Reading mutations in a nanobody against dTDP-4-dehydrorhamnose 3,5-epimerase

The target is dTDP-4-dehydrorhamnose 3,5-epimerase: MKVAESPLKEVLIIDPNIHGDHRGWFMETYSEASFRKVGINIKFSQDNHSFSSVKGTLRGLHYQTNPKAQTKLVRCTKGSIFDVAVDIREGSPSYGKWFGLELSEDNKKQLLVPKGFAHGFITLTEDAEVQYKVDEFYSPKNDRSIIWDDPTININWPENITPVLSEKDKSAPSLKEAENNFTYGDQ

The starting nanobody, numbered sequentially like the target: QVQLQESGGGLVQPGGSLRLSCAASGSISDFEYMGWYRQDPGKGRELVALITSRGFTNYAGSVKGRFTISRDNAKNTVYLEMSSLKPEDTAVYYCNALSFGTGDIGERFWGQGTQVTVSS

Predicted starting complex, target first:
């Protein structure tokens, strides 16, 4: 597998090795040994799977506060999404900055979103499926959101797609008002 | 080895426009993205804009709506159209590209930089 830093230094772009012939392809989507070789020493404890039927389904921006913060390893297994990470660590030189990348069944890329980052995506196709690993269990007490169109973060969502959001995500607080206990330099 | 050459920098008045170009000198058909960073003296490089191979764009919040990044694959060139320029946009602008080559770690390529100065 291959790895690169995104413009948000701790957010990693992962390109898995694909082994193919005339029948199709095989890939290791996660291997502890392969990840360790590139310096990724995360113990994932839960795998999640989502299905979104409507093109333009927007989920996010989501995070869990300490001590239930999550690292996420995200991939799109059917269709295509625009996947986004936002640095929300107080005092970070990239606080409030974001990075987005297409993840699709065709490109097979993954995004590693570390603790201290908010995560979201918008589906670029109908019937999109997303699978992601986390290193911490869901905690309703620590579950938080930031509004998807925050004017300070100012994410460049695809212009030709009308977002469809849950009521919770529509009413999420701004970056300024969100409950957040991440500090740059902490885990 | 791929070389990136920026052009189009210069002195411009506030509110003015510039177009930066970044031409690649080698075969770069497989870049994951190309983009522009800028650097103030004594500070690190900051992302300004990038464009992925599929045409998705990222912009720094401070330039969204004023700057437009585009890619011409036939010319192996990336452009940054800068409008409504402000003194705060004064910096050295660097072209950047990311490739997943043959190694385990992706390779970054940088241009030499082009100066943009916004002042009266």
């Amino acid at each position: 597998m291959k790895v690169a830093e995104s413009p948000l230094k701790e957010v990693l772009i992962i390109d898995p090795n694909i082994h193919g012939d005339h029948r199709g392809w095989f890939m290791e989507t996660y291997s502890e040994a392969s990840f360790r070789k590139v310096g990724i020493n995360i113990k994932f404890s839960q795998d999640n799977h989502s299905f979104s039927s409507v093109k333009g389904t927007l989920r996010g921006l989501h995070y869990q506060t300490n001590p239930k913060a999550q690292t996420k390893l995200v991939r799109c297994t059917k269709g295509s999404i625009f996947d986004v990470a936002v640095d929300i660590r107080e005092g970070s030189p990239s606080y409030g900055k974001w990075f987005g990348l297409e993840l699709s069944e065709d490109n097979k890329k993954q995004l590693l979103v570390p603790k201290g980052f908010a995560h979201g995506f918008i589906t670029l196709t109908e019937d999109a499926e997303v699978q992601y690993k986390v290193d911490e269990f869901y905690s309703p007490k620590n579950d938080r959101s930031i509004i998807w169109d925050d004017p300070t973060i100012n994410i460049n969502w695809p212009e030709n797609i009308t977002p469809v959001l849950s009521e919770k995500d529509k009413s999420a607080p701004s970056l300024k008002e969100a409950e957040n206990n991440f500090t740059y330099g902490d885990q | 080895q791929v070389q990136l050459q920026e052009s189009g920098g210069g002195l411009v008045q506030p509110g003015g426009s510039l177009r930066l170009s970044c031409a690649a000198s080698g075969s770069i058909s497989d870049f994951e993205y190309m983009g522009w960073y800028r650097q103030d003296p004594g500070k690190g490089r900051e992302l300004v804009a990038l464009i992925t191979s599929r045409g998705f764009t990222n912009y720094a919040g401070s330039v969204k709506g004023r700057f437009t990044i585009s890619r011409d694959n036939a010319k192996n060139t990336v452009y940054l159209e800068m409008s409504s320029l402000k003194p705060e946009d004064t910096a050295v602008y660097y072209c950047n590209a990311l490739s997943f080559g043959t190694g385990d770690i992706g390779e970054r390529f940088w241009g030499q930089g082009t100066q943009v100065t916004v002042s009266s």

Every structure and every verdict on binding here comes from computation, and none has been measured.

Round 1 gives the binder glutamine in place of Asn58 in CDR2 and glutamate in place of Asp104 in CDR3. Asn58 rests against the target's Trp98 and Gly100, hydrogen bonding to the Gly100 backbone, while Asp104 pairs backbone to backbone with the target's Val3. Is this pair expected to enhance or reduce affinity?

Prediction: Expected to enhance it, and the variant becomes the template, the design that further mutations build on. Gln58 lies against the target's Trp98 and Phe99 and bonds to the Trp98 backbone. Glu104 keeps the Val3 pairing and adds a salt bridge to the target's Lys37, though the binder's Tyr59 loses contacts. Longer reach may help either side chain, but the credit cannot be divided.

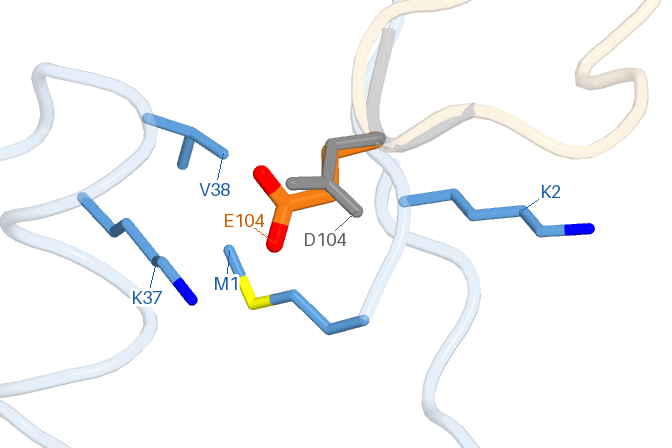
Glutamate in place of Asp104 near Lys37 and Val38, with the old side chain gray, the new one orange and target residues blue. Throughout, dashed lines are the polar contacts of just the one model drawn; the text follows the consensus of the predictions, so the two can differ.

Round 2 brings phenylalanine in place of Glu32 in CDR1 and aspartate in place of Gly101 in CDR3. Glu32 touches the target's Leu101 and forms a salt bridge with its Lys109; Gly101 makes a backbone hydrogen bond to its Lys2. Should we expect the binder to improve?

Prediction: No, expect a steep decline, so the template stays. The variant has no reliable modelled pose. Losing the charge pair could be responsible, as could adding a side chain where glycine has none.

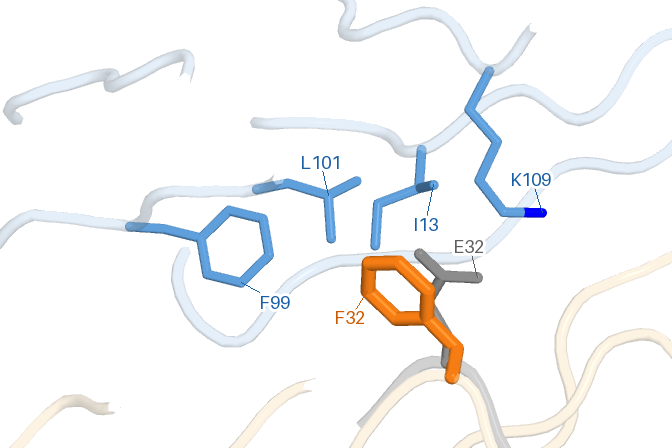
Phenylalanine in place of Glu32, overlaid on the template's pose near the target's Leu101 and Lys109.

Round 3 puts serine in place of the binder's Thr57, a CDR2 residue that hydrogen bonds to the target's Asn156 through both backbone and side chain. Would this variant bind better or worse than the template?

Prediction: Neither; about the same, and Thr57 stays. Serine reproduces the bonds, which suggests that threonine's methyl group adds little here.

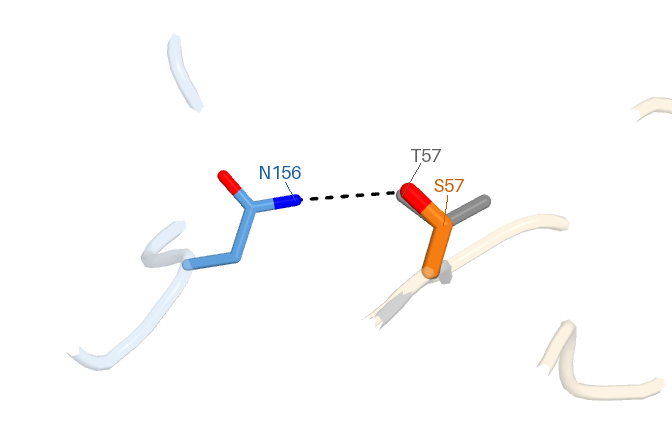
Serine in place of Thr57, beside the target's Asn156.

Round 4 combines tyrosine in place of Phe56 in CDR2 with valine in place of Gly101. Phe56 nestles among the target's Phe82, Glu102, Leu124 and Pro158, and Gly101 bonds to its Lys2. Is affinity expected to rise or fall?

Prediction: Expected to fall sharply, and both mutations are dropped. No dependable complex emerges. A hydroxyl may suit that largely nonpolar patch poorly, or valine may strain the CDR3 loop.

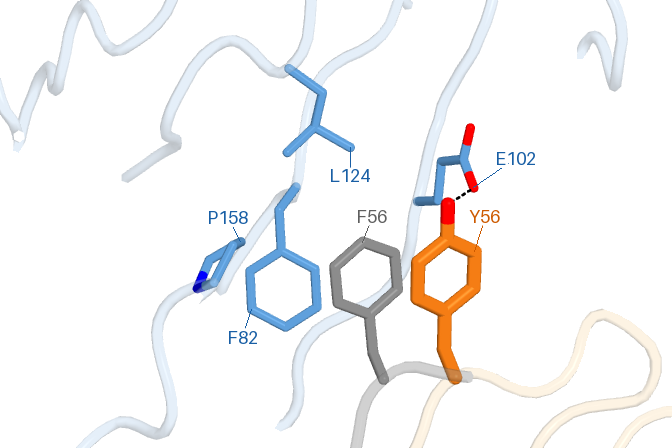
Tyrosine in place of Phe56, with the target's Phe82, Glu102, Leu124 and Pro158.

Round 5 puts serine in place of both Phe100 and Gly101 in CDR3. The Phe100 ring spans the target's Lys2, Val3, Ala4, Ile13 and Asp15, next to the bond from Gly101 to Lys2. If we introduce these, should we expect improvement?

Prediction: No, expect a large decline; the template is unchanged. Ser100 only grazes the target's Lys2, Val3 and Ala4, and Ser101 pairs with the Val3 backbone. The binder's Glu32 now sits near the target's like-charged Asp15. Losing the ring's broad surface is a plausible cause, though Ser101 may contribute.

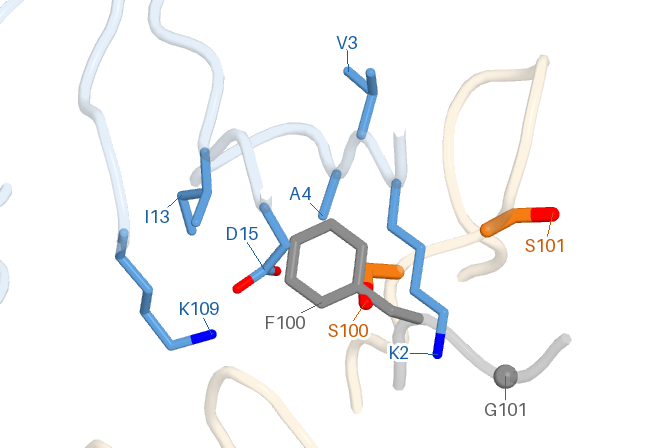
Serine in place of Phe100 and Gly101, near the target's Lys2, Val3, Ala4, Ile13 and Asp15.

Round 6 tries isoleucine in place of the binder's Phe100, which covers that same target patch from Lys2 to Ile13 and Asp15. Would it bind better or worse than the template?

Prediction: Far worse, so Phe100 stays. The variant cannot be placed on the target with any certainty. Since isoleucine is also hydrophobic, the position seems to need the size or flat shape of the ring.

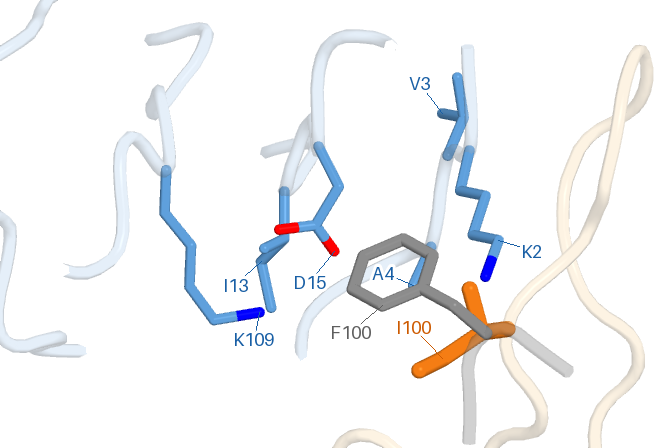
Isoleucine in place of Phe100, with the target's Lys2, Val3, Ala4, Ile13 and Asp15.

Round 7 puts histidine in place of Arg54 in CDR2, where arginine leans on the target's Glu102 and forms a salt bridge with it. Is this expected to be affinity-enhancing or affinity-reducing?

Prediction: Expected to be neither, and the template keeps Arg54. Histidine still touches Glu102 and offers it a hydrogen bond. The salt bridge appears to be replaceable.

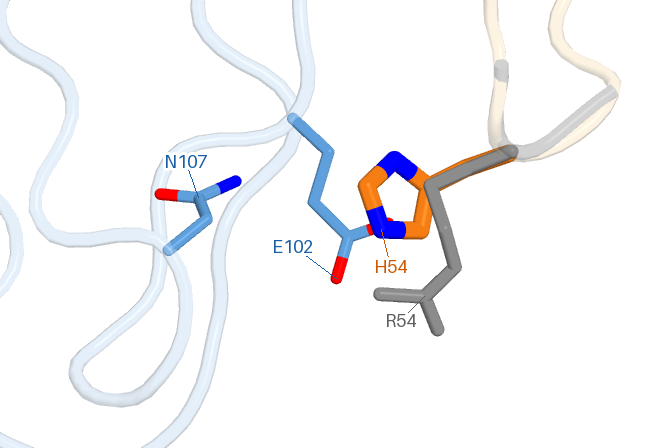
Histidine in place of Arg54, near the target's Glu102 and Asn107.

Round 8 alters CDR2 with aspartate in place of Thr52 and tryptophan in place of Phe56. Thr52 brushes the target's Gly100 and Leu101, and Phe56 sits against its Phe82, Glu102, Leu124 and Pro158. Should we expect a better binder?

Prediction: No, expect a severe decline, and neither mutation is kept. The modelled pose is too uncertain to interpret. Tryptophan may be too bulky, or aspartate may bring an unwelcome charge near the target's Glu102.

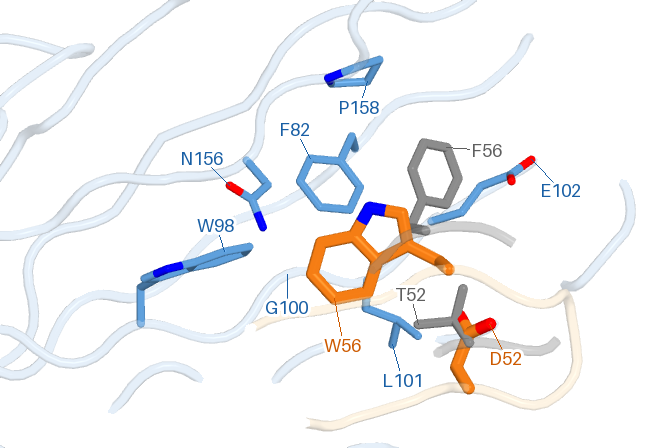
Tryptophan in place of Phe56 and aspartate in place of Thr52, near the target's Phe82, Leu101, Glu102 and Pro158.

Round 9 puts glutamate in place of Thr102, a CDR3 residue in light contact with the target's Lys2. Would this variant bind more or less tightly than the template?

Prediction: About the same, so Thr102 remains. The glutamate also just skims Lys2, and the binder's Arg108 loses a hydrogen bond to the backbone of the target's Ser6. Opposite charges can be neighbors without forming a salt bridge.

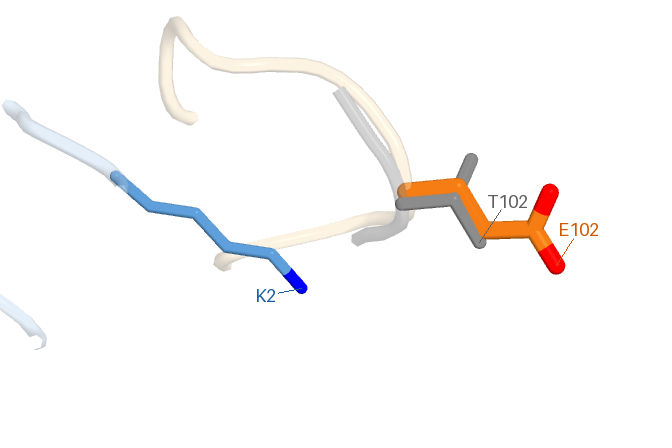
Glutamate in place of Thr102, beside the target's Lys2.

Round 10 puts glycine in place of the binder's Arg54, which contacts the target's Glu102 and pairs with its charge. Is affinity expected to be enhanced or reduced?

Prediction: Expected to be enhanced, and this becomes the template. Gly54 hardly reaches Glu102 and no new contact appears, so the contacts do not explain the gain. Perhaps a small residue lets CDR2 settle more easily, while an exposed salt bridge is worth little in water.

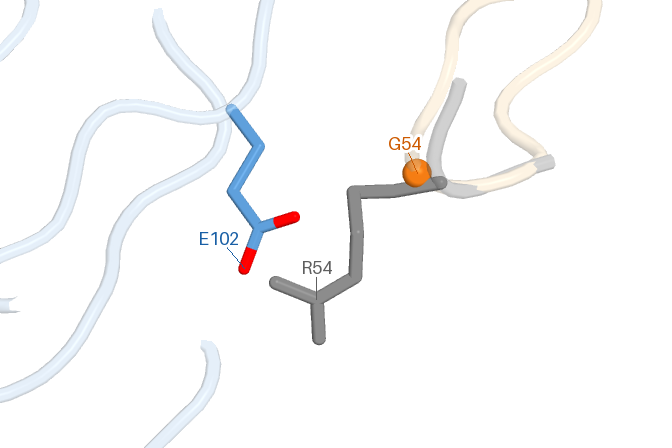
Glycine in place of Arg54, beside the target's Glu102.

Round 11 puts leucine in place of Gly106 in CDR3, whose backbone hydrogen bonds to that of the target's Val3. If we introduce it, should we expect the binder to improve?

Prediction: No, expect a large decline; Gly106 stays. Leucine touches the target's Ala4, but the binder's residues 104 and 106 both lose their backbone pairing with Val3, and its Ile105 leaves the target's Val38. The added side chain probably pries the loop away from the target's strand.

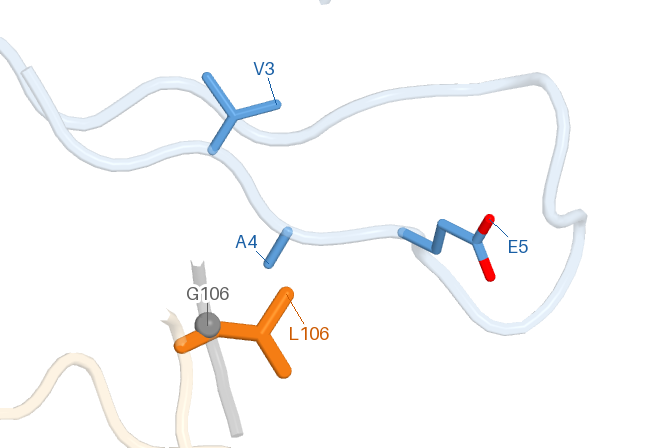
Leucine in place of Gly106, with the target's Val3, Ala4 and Glu5.

Round 12 pairs serine in place of Glu32 with arginine in place of Tyr59 in CDR2. Glu32 has its salt bridge to the target's Lys109, while Tyr59 makes only glancing contact with the target's Asn156. Would the variant bind better or worse?

Prediction: Much worse than the template, which stands. Ser32 scarcely meets the target's Leu101 and Lys109, and Arg59 finds no lasting partner. The missing salt bridge is the likelier cause, although the mutations are not tested apart.

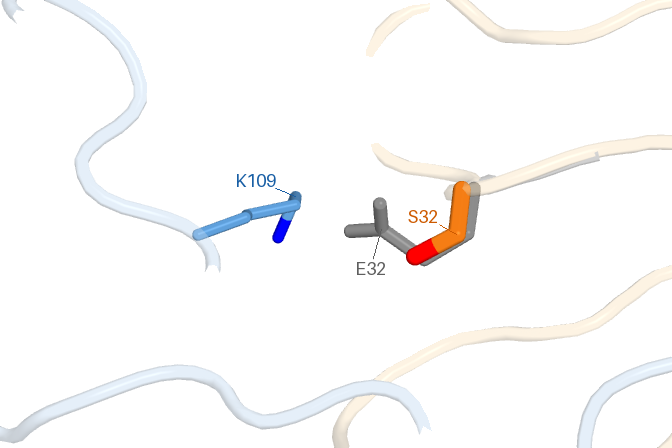
Serine in place of Glu32, beside the target's Lys109.

Round 13 changes CDR3 with tyrosine in place of Ile105 and glutamine in place of Arg108. Ile105 rests on the target's Val38, and Arg108 hydrogen bonds to the backbone of its Ser6. Is the pair expected to raise or lower affinity?

Prediction: Expected to raise it, and both mutations enter the template. Tyr105 covers the target's Val3 as well as Val38, while Gln108 gives up the bond and just brushes the target's Glu5. A ring bridging two valines is an appealing explanation, but glutamine may share the credit.

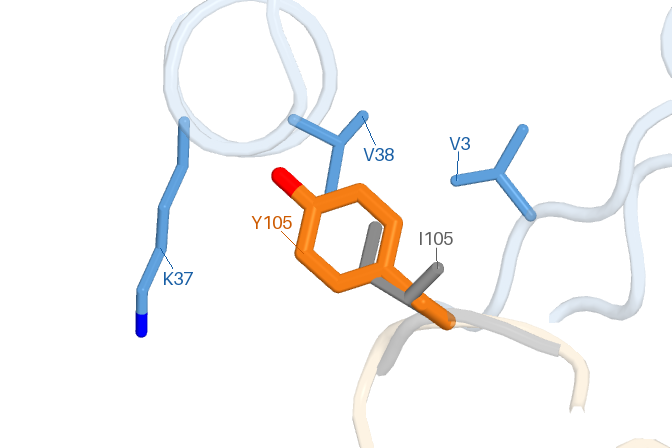
Tyrosine in place of Ile105, with the target's Val3, Lys37 and Val38.

Round 14 puts tyrosine in place of the binder's Phe100, the ring lying across the target's Lys2, Val3, Ala4, Ile13 and Asp15. Should we expect an improvement?

Prediction: No, expect a decline, and Phe100 is retained. Tyrosine gains a hydrogen bond to Asp15 but loses contact with Ile13. The hydroxyl seems to draw the ring off its nonpolar seat. Keeping a ring may be why the predicted loss is milder than with isoleucine.

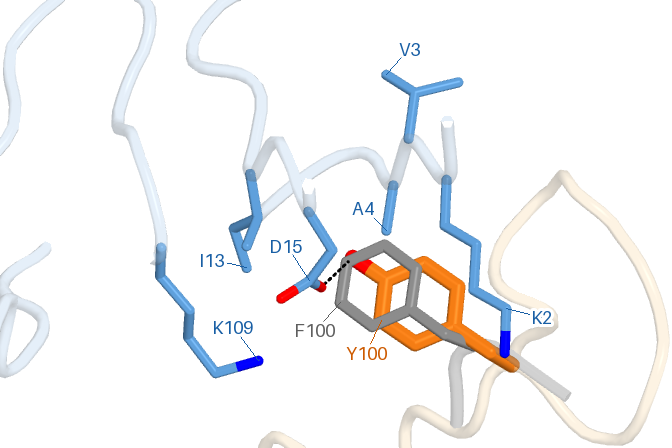
Tyrosine in place of Phe100, with the target's Lys2, Val3, Ala4, Ile13 and Asp15.

Round 15 combines tyrosine in place of Gly54 with isoleucine in place of Gly106. Gly54 is at the edge of contact with the target's Glu102, and Gly106 pairs with the backbone of its Val3. Would this bind better or worse than the template?

Prediction: Far worse, and both glycines stay. Tyr54 leans on Glu102 and Ile106 on the target's Lys2, Val3 and Ala4, yet the backbone bonds from binder positions 104 and 106 to Val3 disappear. The resemblance to round 11 points to crowding at 106, without clearing Tyr54.

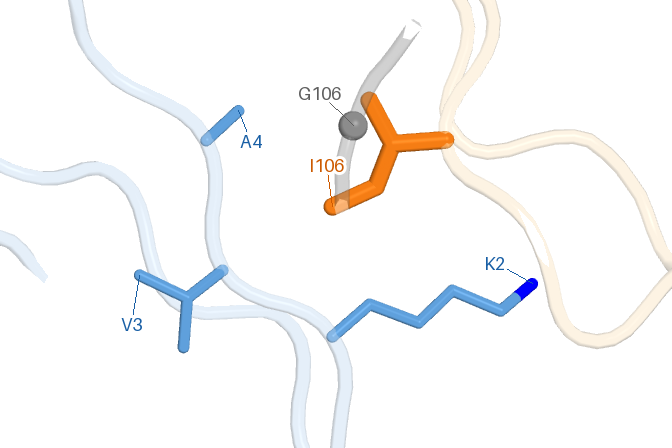
Isoleucine in place of Gly106, with the target's Lys2, Val3 and Ala4.

Round 16 gives CDR2 arginine in place of Leu50 and isoleucine in place of Phe56. Leu50 sits against the target's Pro7, and Phe56 against its Phe82, Glu102, Leu124 and Pro158. Are these expected to enhance or reduce affinity?

Prediction: Expected to reduce it greatly, so neither is kept. No trustworthy pose is found. Arginine may bury a charge in a nonpolar contact, and isoleucine may leave the ring's space underfilled.

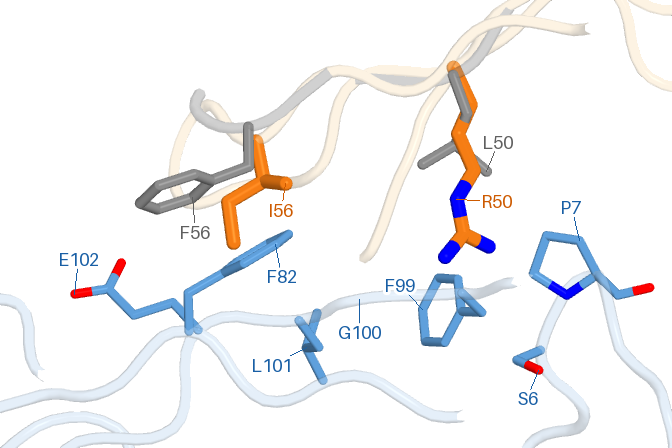
Isoleucine in place of Phe56 and arginine in place of Leu50, overlaid on the template's pose near the target's Pro7, Phe82 and Glu102.

Round 17 puts glutamate in place of Tyr33, a CDR1 residue that lies against the target's Pro7. With this mutation, should we expect the binder to improve?

Prediction: No, expect a steep decline; Tyr33 stays. The variant has no convincing modelled complex. Aromatic rings stack well on proline, and a small charged group is probably a poor substitute.

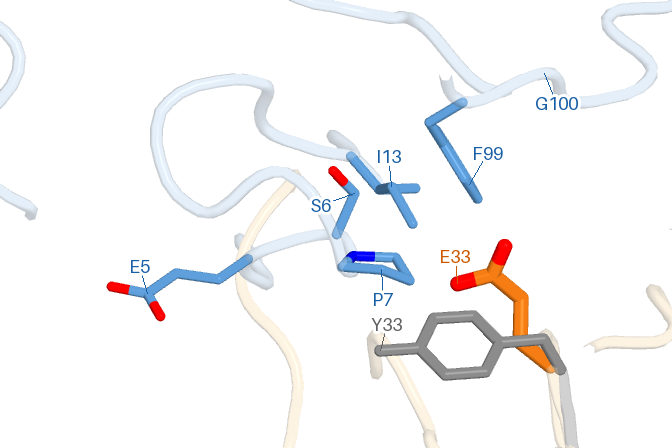
Glutamate in place of Tyr33, overlaid on the template's pose near the target's Glu5, Ser6 and Pro7.

Round 18 pairs serine in place of Gly54 with valine in place of Glu104. Gly54 grazes the target's Glu102, while Glu104 has a backbone bond to its Val3 and a salt bridge to its Lys37. Would the variant bind better or worse than the template?

Prediction: Neither; about the same, and the template stays. Ser54 touches and hydrogen bonds to Glu102. Val104 loses Lys37 but keeps the backbone pairing. Either that salt bridge matters little or the two mutations offset each other.

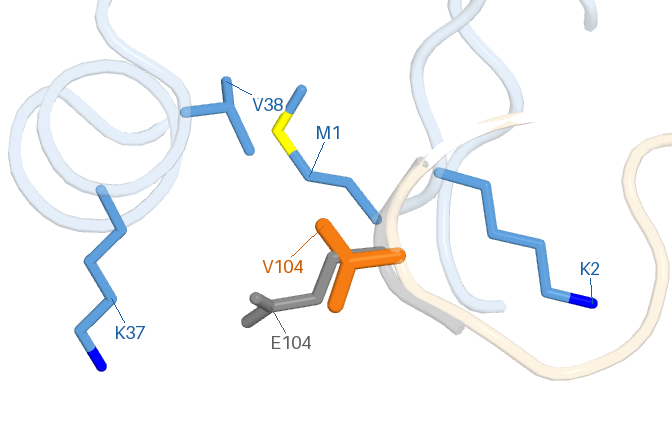
Valine in place of Glu104, near the target's Lys2, Lys37 and Val38.

The best design overall is the template from round 13, carrying Gly54, Gln58, Glu104, Tyr105 and Gln108. It is predicted to bind far better than the starting nanobody, with a confidently modelled interface.

Its sequence is: QVQLQESGGGLVQPGGSLRLSCAASGSISDFEYMGWYRQDPGKGRELVALITSGGFTQYAGSVKGRFTISRDNAKNTVYLEMSSLKPEDTAVYYCNALSFGTGEYGEQFWGQGTQVTVSS

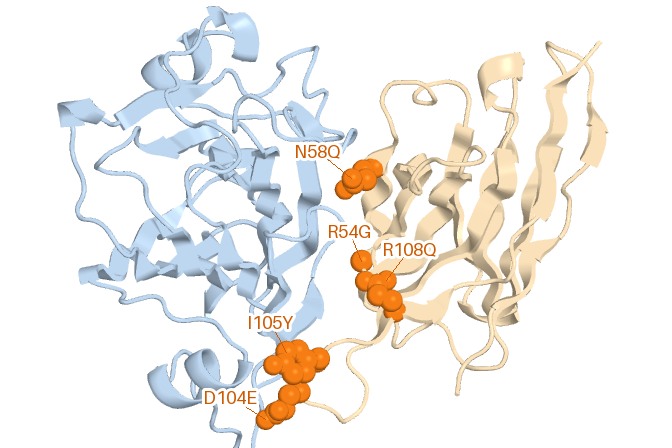
The final complex, with the target pale blue, the binder pale orange and the side chains that differ from the start as orange spheres.

So what does this target want from a binder? The predictions favor a CDR3 that hugs the target's first strand, with positions 104 and 106 pairing backbone to backbone with Val3. They favor glycine at 106, where bulky residues break that pairing, and phenylalanine at 100, where even tyrosine does less well. Tyrosine at 105, covering the target's Val3 and Val38, is favored in company with Gln108. In CDR1, the predictions favor Tyr33 against the target's Pro7.

The case for the binder's Phe56 in its nonpolar patch, Leu50 on the target's Pro7, Glu32 opposite the target's Lys109 and glycine at 101 is less direct, because each is changed only alongside another mutation. All of those variants are predicted to bind far worse, so these residues are best preserved. The modelled gain from Gln58 and Glu104 likewise belongs to the pair.

Binder position 54 appears to prefer a small residue, serine serves as well as threonine at 57, and 102 tolerates glutamate. Above all, the predictions argue against trading backbone pairing or well-seated rings for an extra side-chain contact.